Student: The target is a WXG100 family type VII secretion target from Mycobacteriaceae.

Target sequence: MTVLHARFSEMIAAAERLIQGSEAVKSRYGSTKTDVEQLLQGSWKGIAPEVHTELWEDWDEGFELVQTAMTEMAMKIIAAAKDFRRASSEL

Starting minibinder: MSDSDDDERERNEEAIEELVERAEDELTKQLANTRALKRAFRQVKDEADDDDDGSGGPSGPVKDIVEDILDSLSDIEDVLEDLLDLLD

Predicted complex (target, then binder):
């Protein structure tokens, strides 16, 4: 795992990129959710709405699971980086 | 400086590895979900094109919304792929 072998500064940069990526997904998710809800409740008469609703609900739930996993991982990496910094400064 | 600091570091690394594996699993599942949702909305777009001859039908505004959804899902797909690459 590249992150686990990185030095302190590289660990922090990786956590920041993970957070930035998660925020980019969150931003696009909000826009997508508004559009999907407008489509499903509006004038759409195409392919069976129940199938799209199930796919959308699975997607929405999976997004929450990804956000939780990314947040827990990023917080743990940051905590580990703080321990490395403290240990190094005692020299 | 103490041996207990080395033991704590090892436990933290194991915990991080477990969290990374979980995150990779959830990202992989969400990537598959995103691709499935894209396929479904591509079909909606194709049907909107076929139904375009209806009077005041949903083809114009529906088509615009579906294209925005597909663009957003493609951006999300790219970010999910980048996150998976970062974890590898």
């Amino acid at each position: 795992m590249t992150v686990l072998h990185a030095r302190f500064s590289e660990m922090i940069a990786a956590a920041e990129r993970l957070i930035q990526g998660s925020e980019a997904v969150k931003s696009r998710y909000g826009s997508t959710k508004t559009d999907v809800e407008q489509l499903l409740q509006g004038s759409w008469k195409g392919i069976a709405p129940e199938v799209h609703t199930e796919l959308w609900e699975d997607w929405d739930e999976g997004f929450e699971l990804v956000q939780t996993a990314m947040t827990e991982m990023a917080m743990k990496i940051i905590a580990a980086a703080k321990d490395f910094r403290r240990a190094s400064s005692e020299l | 400086m103490s041996d207990s600091d080395d033991d704590e570091r090892e436990r933290n690394e194991e915990a991080i590895e477990e969290l990374v594996e979980r995150a990779e699993d959830e990202l992989t599942k969400q990537l598959a979900n995103t691709r499935a949702l894209k396929r479904a909305f591509r079909q909606v777009k194709d049907e909107a094109d076929d139904d375009d001859d209806g009077s005041g039908g949903p083809s114009g505004p529906v088509k615009d919304i579906v294209e925005d959804i597909l663009d957003s899902l493609s951006d999300i797909e790219d970010v999910l792929e980048d996150l998976l690459d970062l974890l590898d």

Tutor: Everything said here about binding is deduced from computed structures, with nothing measured.

Student: What happens if the binder changes leucine 37 to lysine, valine 44 to isoleucine, isoleucine 69 to alanine and serine 72 to threonine?

Tutor: Predicted affinity decreases, and no reliable complex emerges. Originally, binder Leu37 rests against target Leu55, Trp56 and Trp59, and binder Ile69 against target Asp35 and Val36. Burying a charge at 37 or leaving a cavity at 69 could be responsible.

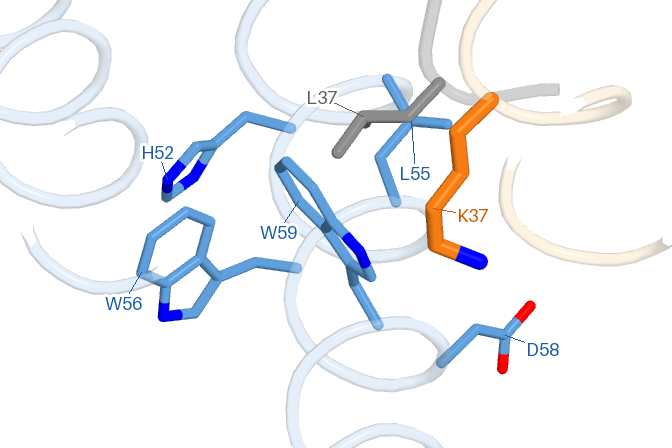
Leucine 37 to lysine, with the old side chain gray, the new one orange, and target residues, including Leu55, Trp56 and Trp59, blue. The close-ups each come from a single predicted structure, whose polar contacts are dashed; only those that persist from model to model count as bonds in the text.

Student: What about isoleucine 16 to alanine, glutamate 24 to aspartate, glutamine 30 to proline and threonine 34 to isoleucine?

Tutor: These are expected to hurt, and the binder's placement becomes uncertain. Its Gln30 and Thr34 both hydrogen-bond to target Trp59, the glutamine through that residue's backbone. Neither replacement side chain can do so, and proline may also distort the first helix.

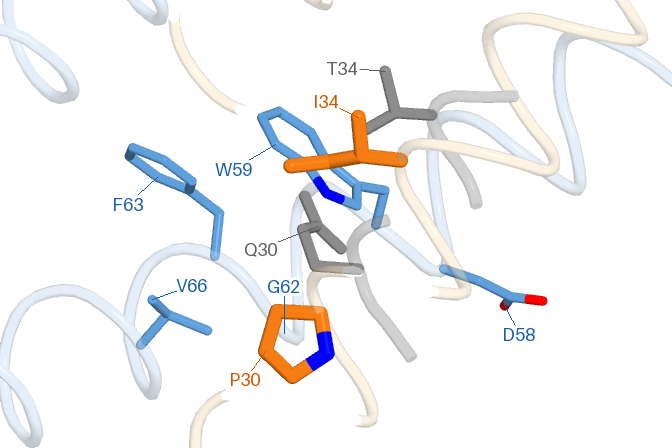
Glutamine 30 to proline and threonine 34 to isoleucine, near target Trp59 and Gly62.

Student: And leucine 27 to lysine with leucine 87 to alanine?

Tutor: The modelled interaction gets weaker, with no dependable pose. These leucines cover target Val66 and Met73, respectively. Charging one and shortening the other probably leaves that hydrophobic surface poorly matched.

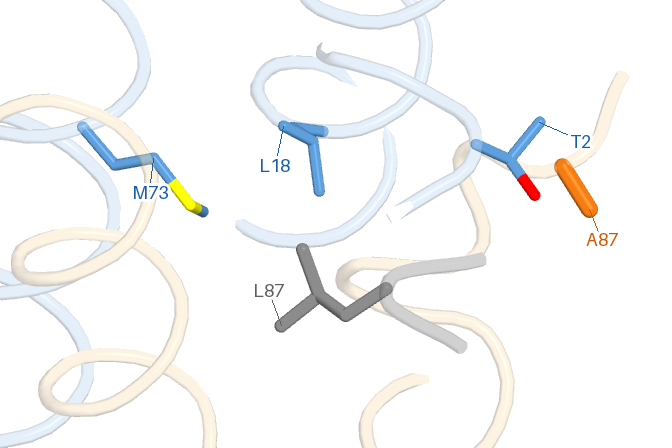
Leucine 87 to alanine, overlaid on the earlier design's pose, near target Leu18 and Met73.

Student: How about glutamine 30 to methionine, serine 72 to threonine, leucine 73 to tyrosine and leucine 83 to isoleucine?

Tutor: Predicted affinity decreases, so the starting design remains the incumbent, the best so far. No trustworthy pose shows why. Methionine cannot donate the glutamine's hydrogen bond, and tyrosine might crowd target Trp59, where binder Leu73 sits.

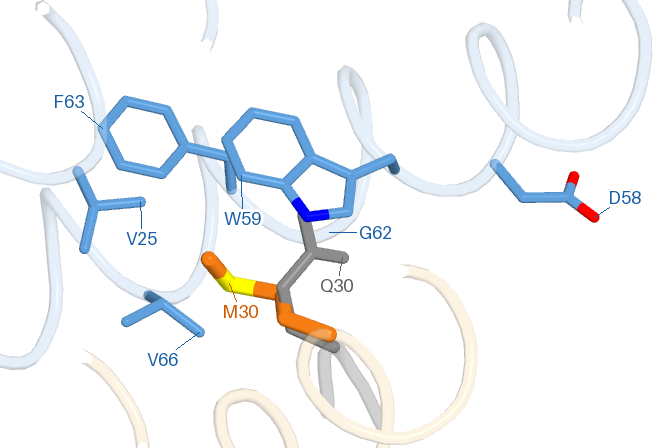
Glutamine 30 to methionine, beside target Trp59, Gly62 and Val66.

Student: What do valine 44 to leucine and leucine 86 to phenylalanine do?

Tutor: Predicted affinity is essentially unchanged, and neither is kept. Binder Leu44 retains target Trp44 and adds His52, while binder Phe86 extends from target Leu18 to Ala14 and Arg17. Touching more surface brings no evident benefit here.

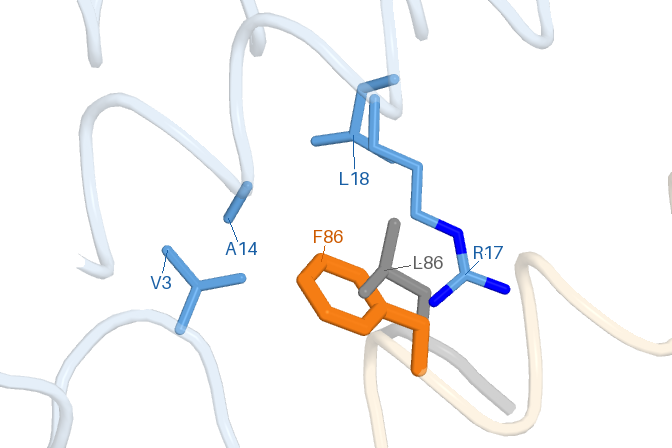
Leucine 86 to phenylalanine, with target Ala14, Arg17 and Leu18.

Student: What about asparagine 33 to arginine with serine 72 to glycine?

Tutor: Predicted affinity increases, and this mutant becomes the incumbent. Binder Asn33 only grazes target Asp58 and Trp59, whereas the longer, positive arginine lies against both and forms a salt bridge with the aspartate. That seems the likelier cause, since position 72 makes little contact either way, but the mutations come together.

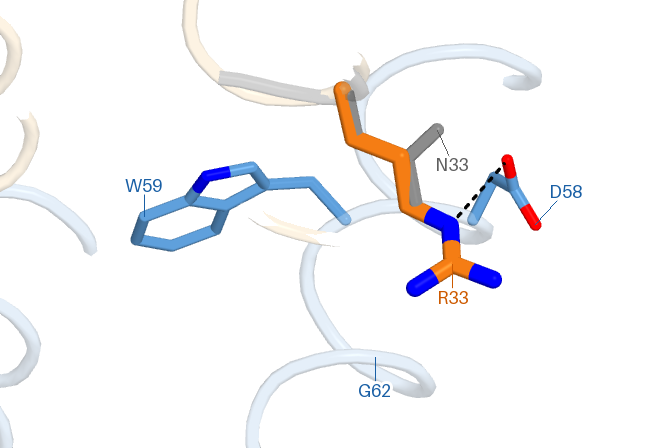
Asparagine 33 to arginine, beside target Asp58 and Trp59.

Student: On that incumbent, how do glutamate 26 to lysine and leucine 87 to alanine fare?

Tutor: They are expected to hurt. Binder position 26 keeps target Val66 but loses Leu65, and alanine at 87 cannot reach target Leu18 and Met73 as leucine does. Either loss of hydrophobic packing could matter.

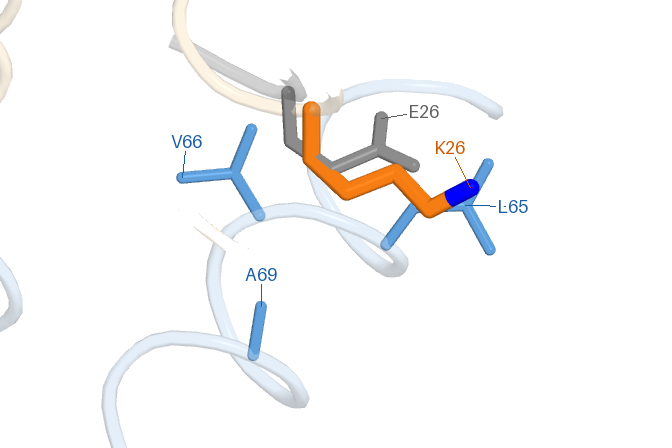
Glutamate 26 to lysine, near target Leu65 and Val66.

Student: And leucine 19 to phenylalanine with leucine 73 to lysine?

Tutor: The modelled interaction gets much weaker, leaving no credible arrangement. Binder Leu73 sits against target Thr32 and Trp59, where lysine's charge would probably be costly to bury. Phenylalanine may also fit poorly in the other leucine's place among target Glu72, Met73 and Lys76.

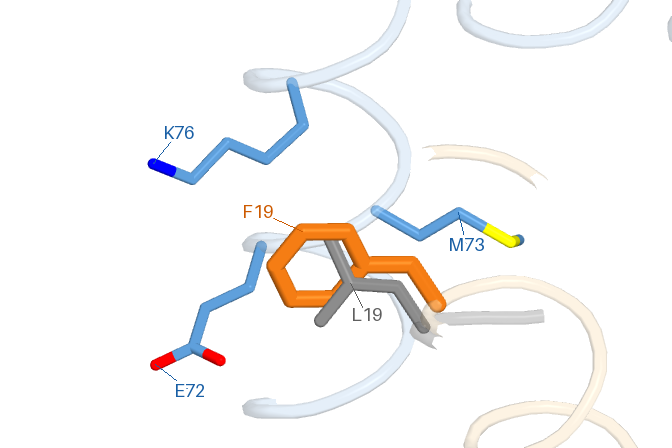
Leucine 19 to phenylalanine, with target Glu72, Met73 and Lys76.

Student: What comes of glutamate 26 to leucine and valine 44 to threonine?

Tutor: Predicted affinity decreases sharply, and the binder cannot be placed reliably. In the incumbent, Glu26 meets target Leu65 and Val66, and binder Val44 meets target Trp44 and His52. Those contacts do not explain so large a drop.

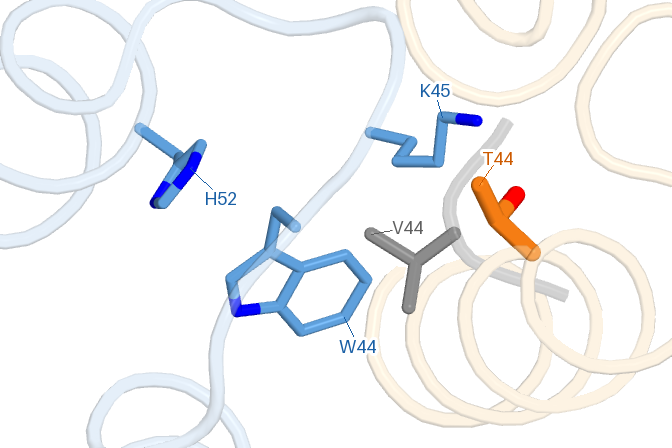
Valine 44 to threonine, near target Trp44, Lys45 and His52.

Student: How about glutamate 26 to phenylalanine, leucine 27 to histidine, threonine 34 to isoleucine and glutamine 43 to lysine?

Tutor: This set is expected to hurt badly, and it yields no convincing complex. Histidine brings polarity where leucine covers target Met70, and isoleucine cannot keep threonine's hydrogen bond to target Trp59. Both are plausible causes, though the other mutations may contribute.

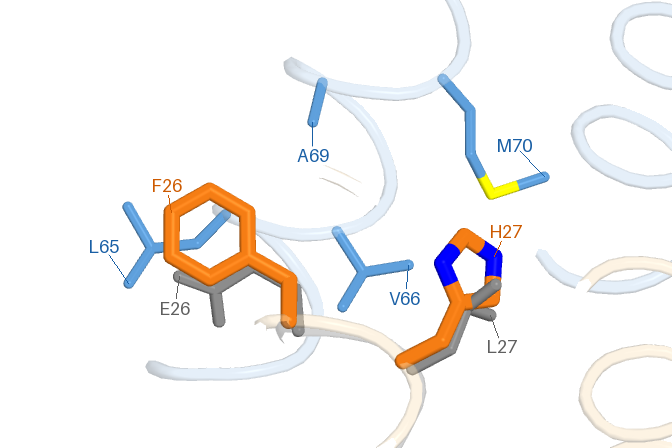
Glutamate 26 to phenylalanine and leucine 27 to histidine, near target Leu65, Val66 and Met70.

Student: What about valine 79 to alanine with leucine 83 to proline?

Tutor: The modelled interaction holds about steady, and the incumbent stays. Binder Ala79 still reaches target Val25, while binder Pro83 keeps target Met70 but loses Leu18 and Gly21. Proline usually disrupts helices, so this end of the second helix appears fairly tolerant.

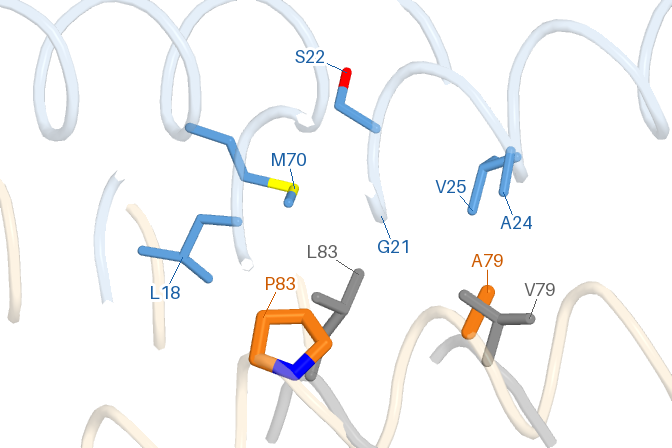
Leucine 83 to proline and valine 79 to alanine, near target Leu18, Val25 and Met70.

Student: And threonine 34 to asparagine with valine 44 to threonine?

Tutor: The modelled interaction gets stronger, and both mutations are carried forward. Binder Asn34 preserves the hydrogen bond to target Trp59 and now also nestles against it. Binder Thr44, shaped like valine, stays on target Trp44 while hydrogen-bonding to His52. The same threonine accompanies a steep predicted loss when paired with leucine at 26, so its effect may depend on context.

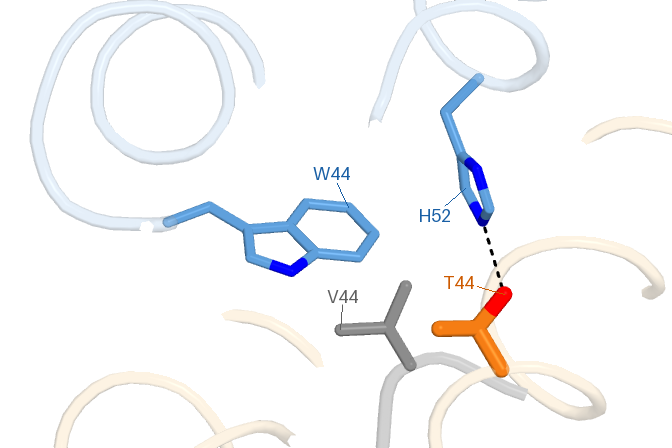
Valine 44 to threonine, beside target Trp44 and His52.

Student: What follows from glutamate 8 to aspartate, alanine 23 to leucine, leucine 73 to glutamine and leucine 86 to valine?

Tutor: Predicted affinity decreases. Binder position 23 trades target Met73 for Leu18, Ala69 and Met70, suggesting that leucine outgrows alanine's niche. The binder's polar Gln73 only brushes target Thr32, and its shorter Val86 loses target Leu18, so the cost may be shared.

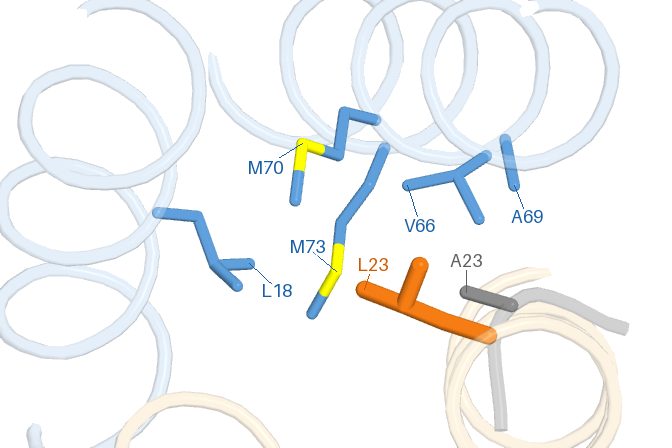
Alanine 23 to leucine, among target Leu18, Ala69, Met70 and Met73.

Student: How do valine 20 to isoleucine and leucine 83 to arginine fare?

Tutor: Predicted affinity stays about level, so the incumbent holds. Position 20 touches target Met73 either way. Binder Arg83 keeps target Met70 and adds hydrogen bonds to Ser22, Gln67 and the Gly21 backbone. Stripping water from arginine may offset what those bonds supply.

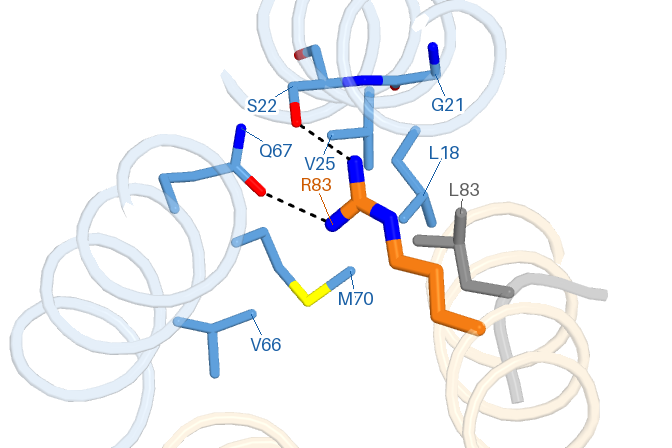
Leucine 83 to arginine, with target Gly21, Ser22, Gln67 and Met70.

Student: And leucine 19 to arginine with leucine 86 to glutamate?

Tutor: They are expected to make little difference and are not kept. Binder Arg19 retains target Met73 and Lys76 but loses Glu72. Binder position 86 exchanges packing against target Arg17 and Leu18 for a salt bridge to that arginine, perhaps an even trade.

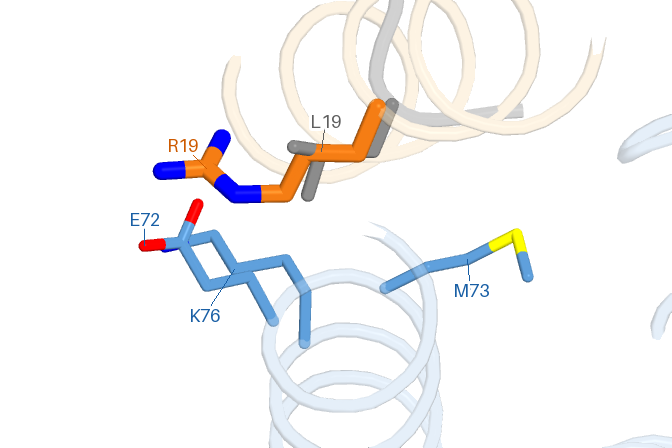
Leucine 19 to arginine, near target Glu72, Met73 and Lys76.

Student: What about alanine 15 to asparagine with leucine 87 to tryptophan?

Tutor: The modelled interaction gets weaker. Binder position 15 still skims target Lys76, and tryptophan keeps target Leu18 and Met73. Elsewhere, binder Asn12 loses its hydrogen bond to target Lys76, and binder Arg22 its salt bridge to target Glu72. The bulky ring might shift the helices, but the local contacts offer no clear explanation.

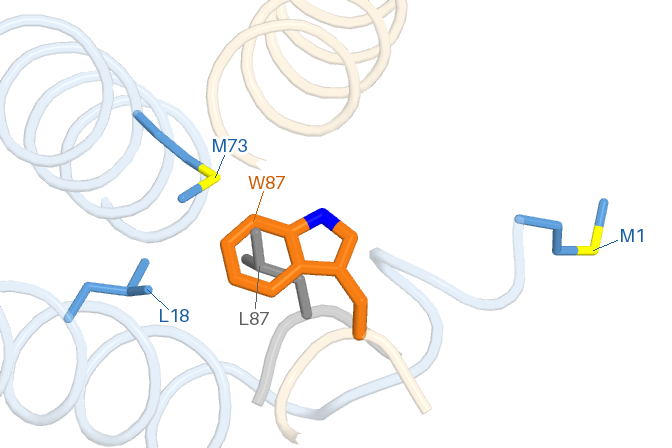
Leucine 87 to tryptophan, beside target Leu18 and Met73.

Student: What happens with glutamate 8 to leucine, glutamate 26 to leucine, glutamate 47 to alanine and leucine 83 to arginine?

Tutor: Predicted affinity increases, making this mutant the incumbent. Binder Leu8 removes a negative charge near target Asp83, binder Leu26 gives target Leu65 a hydrophobic partner, and position 47 has no consistent contact. Binder Arg83 hydrogen-bonds to target Ser22 and Gln67 while resting on Met70. Less repulsion may help, but no mutation earns sole credit: Arg83 also appears in a neutral mutant, and Leu26 in a much poorer one.

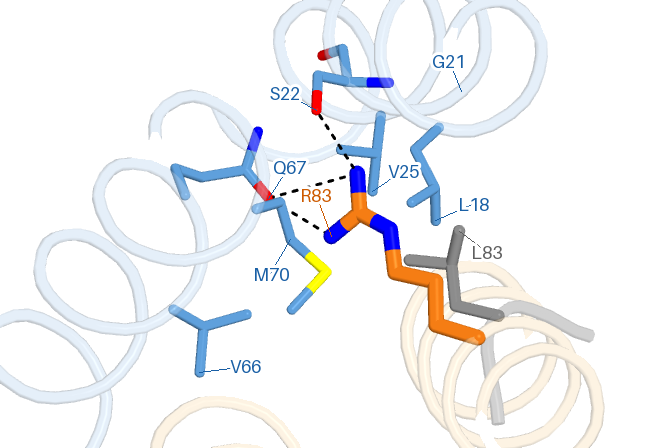
Leucine 83 to arginine, near target Ser22, Gln67 and Met70.

Student: How about isoleucine 16 to valine with leucine 26 to valine?

Tutor: That pair is expected to hurt. Binder Val16 keeps target Ile77, and binder Val26 touches target Val66 as well as Leu65, so the contacts leave the decline unexplained. Valine's shorter reach and lower preference for helices are possible reasons.

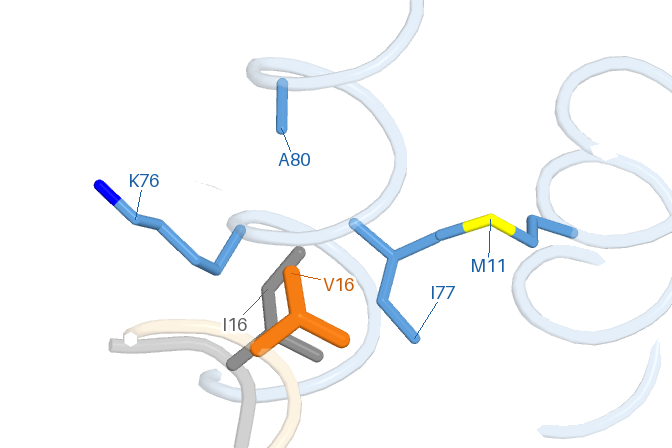
Isoleucine 16 to valine, with target Lys76, Ile77 and Ala80.

Student: And alanine 23 to histidine with aspartate 51 to alanine?

Tutor: Predicted affinity decreases. Binder position 51 lies in a loop without lasting target contact, while binder His23 adds target Met70 to Met73. Both mutants that enlarge position 23 fall behind, suggesting that a small side chain lets the helices approach closely.

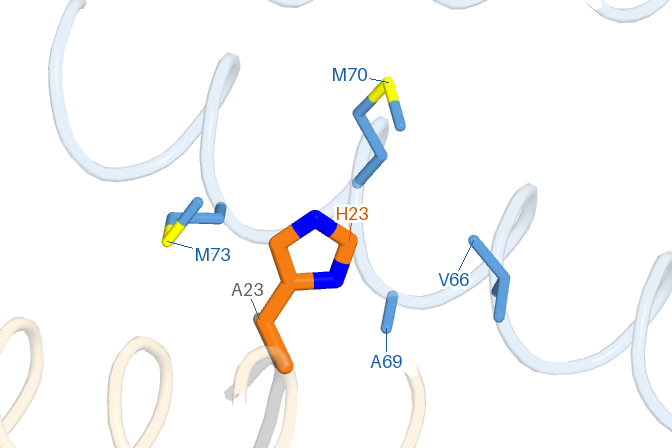
Alanine 23 to histidine, beside target Met70 and Met73.

Student: Which design is best overall?

Tutor: The incumbent, whose modelled interaction is far stronger than the starting design's. Its new residues are Leu8, Leu26, Arg33, Asn34, Thr44, Ala47, Gly72 and Arg83.

Final sequence: MSDSDDDLRERNEEAIEELVERAEDLLTKQLARNRALKRAFRQTKDAADDDDDGSGGPSGPVKDIVEDILDGLSDIEDVLEDRLDLLD

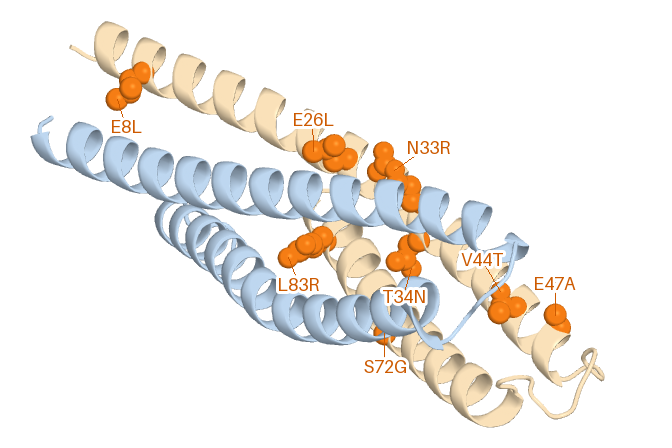
The final complex, with the target pale blue, the binder pale orange and side chains that differ from the start as orange spheres.

Student: What does this target want from a binder?

Tutor: The predictions favor two helices presenting a long, mostly hydrophobic face. Binder Leu37 and Leu73 flank target Trp59, binder Ile16 covers target Ile77, and binder Val20, Ala23, Leu27 and Leu87 cover the patch formed by target Met70 and Met73.

They also favor well-placed polar groups: binder Gln30 and Asn34 bonding to target Trp59, Thr44 to target His52, and Arg83 to target Ser22 and Gln67. Arginine at 33 beside target Asp58 and an uncharged residue at 8 near target Asp83 appear to suit those acidic spots.

Because mutations come in groups, the cautions are tentative. The predictions discourage lysine at binder positions 27, 37 and 73, bulk at 23, alanine or tryptophan at 87, and giving up the hydrogen bonds at 30 and 34. They seem to reward matching size and chemistry more than simply adding contacts.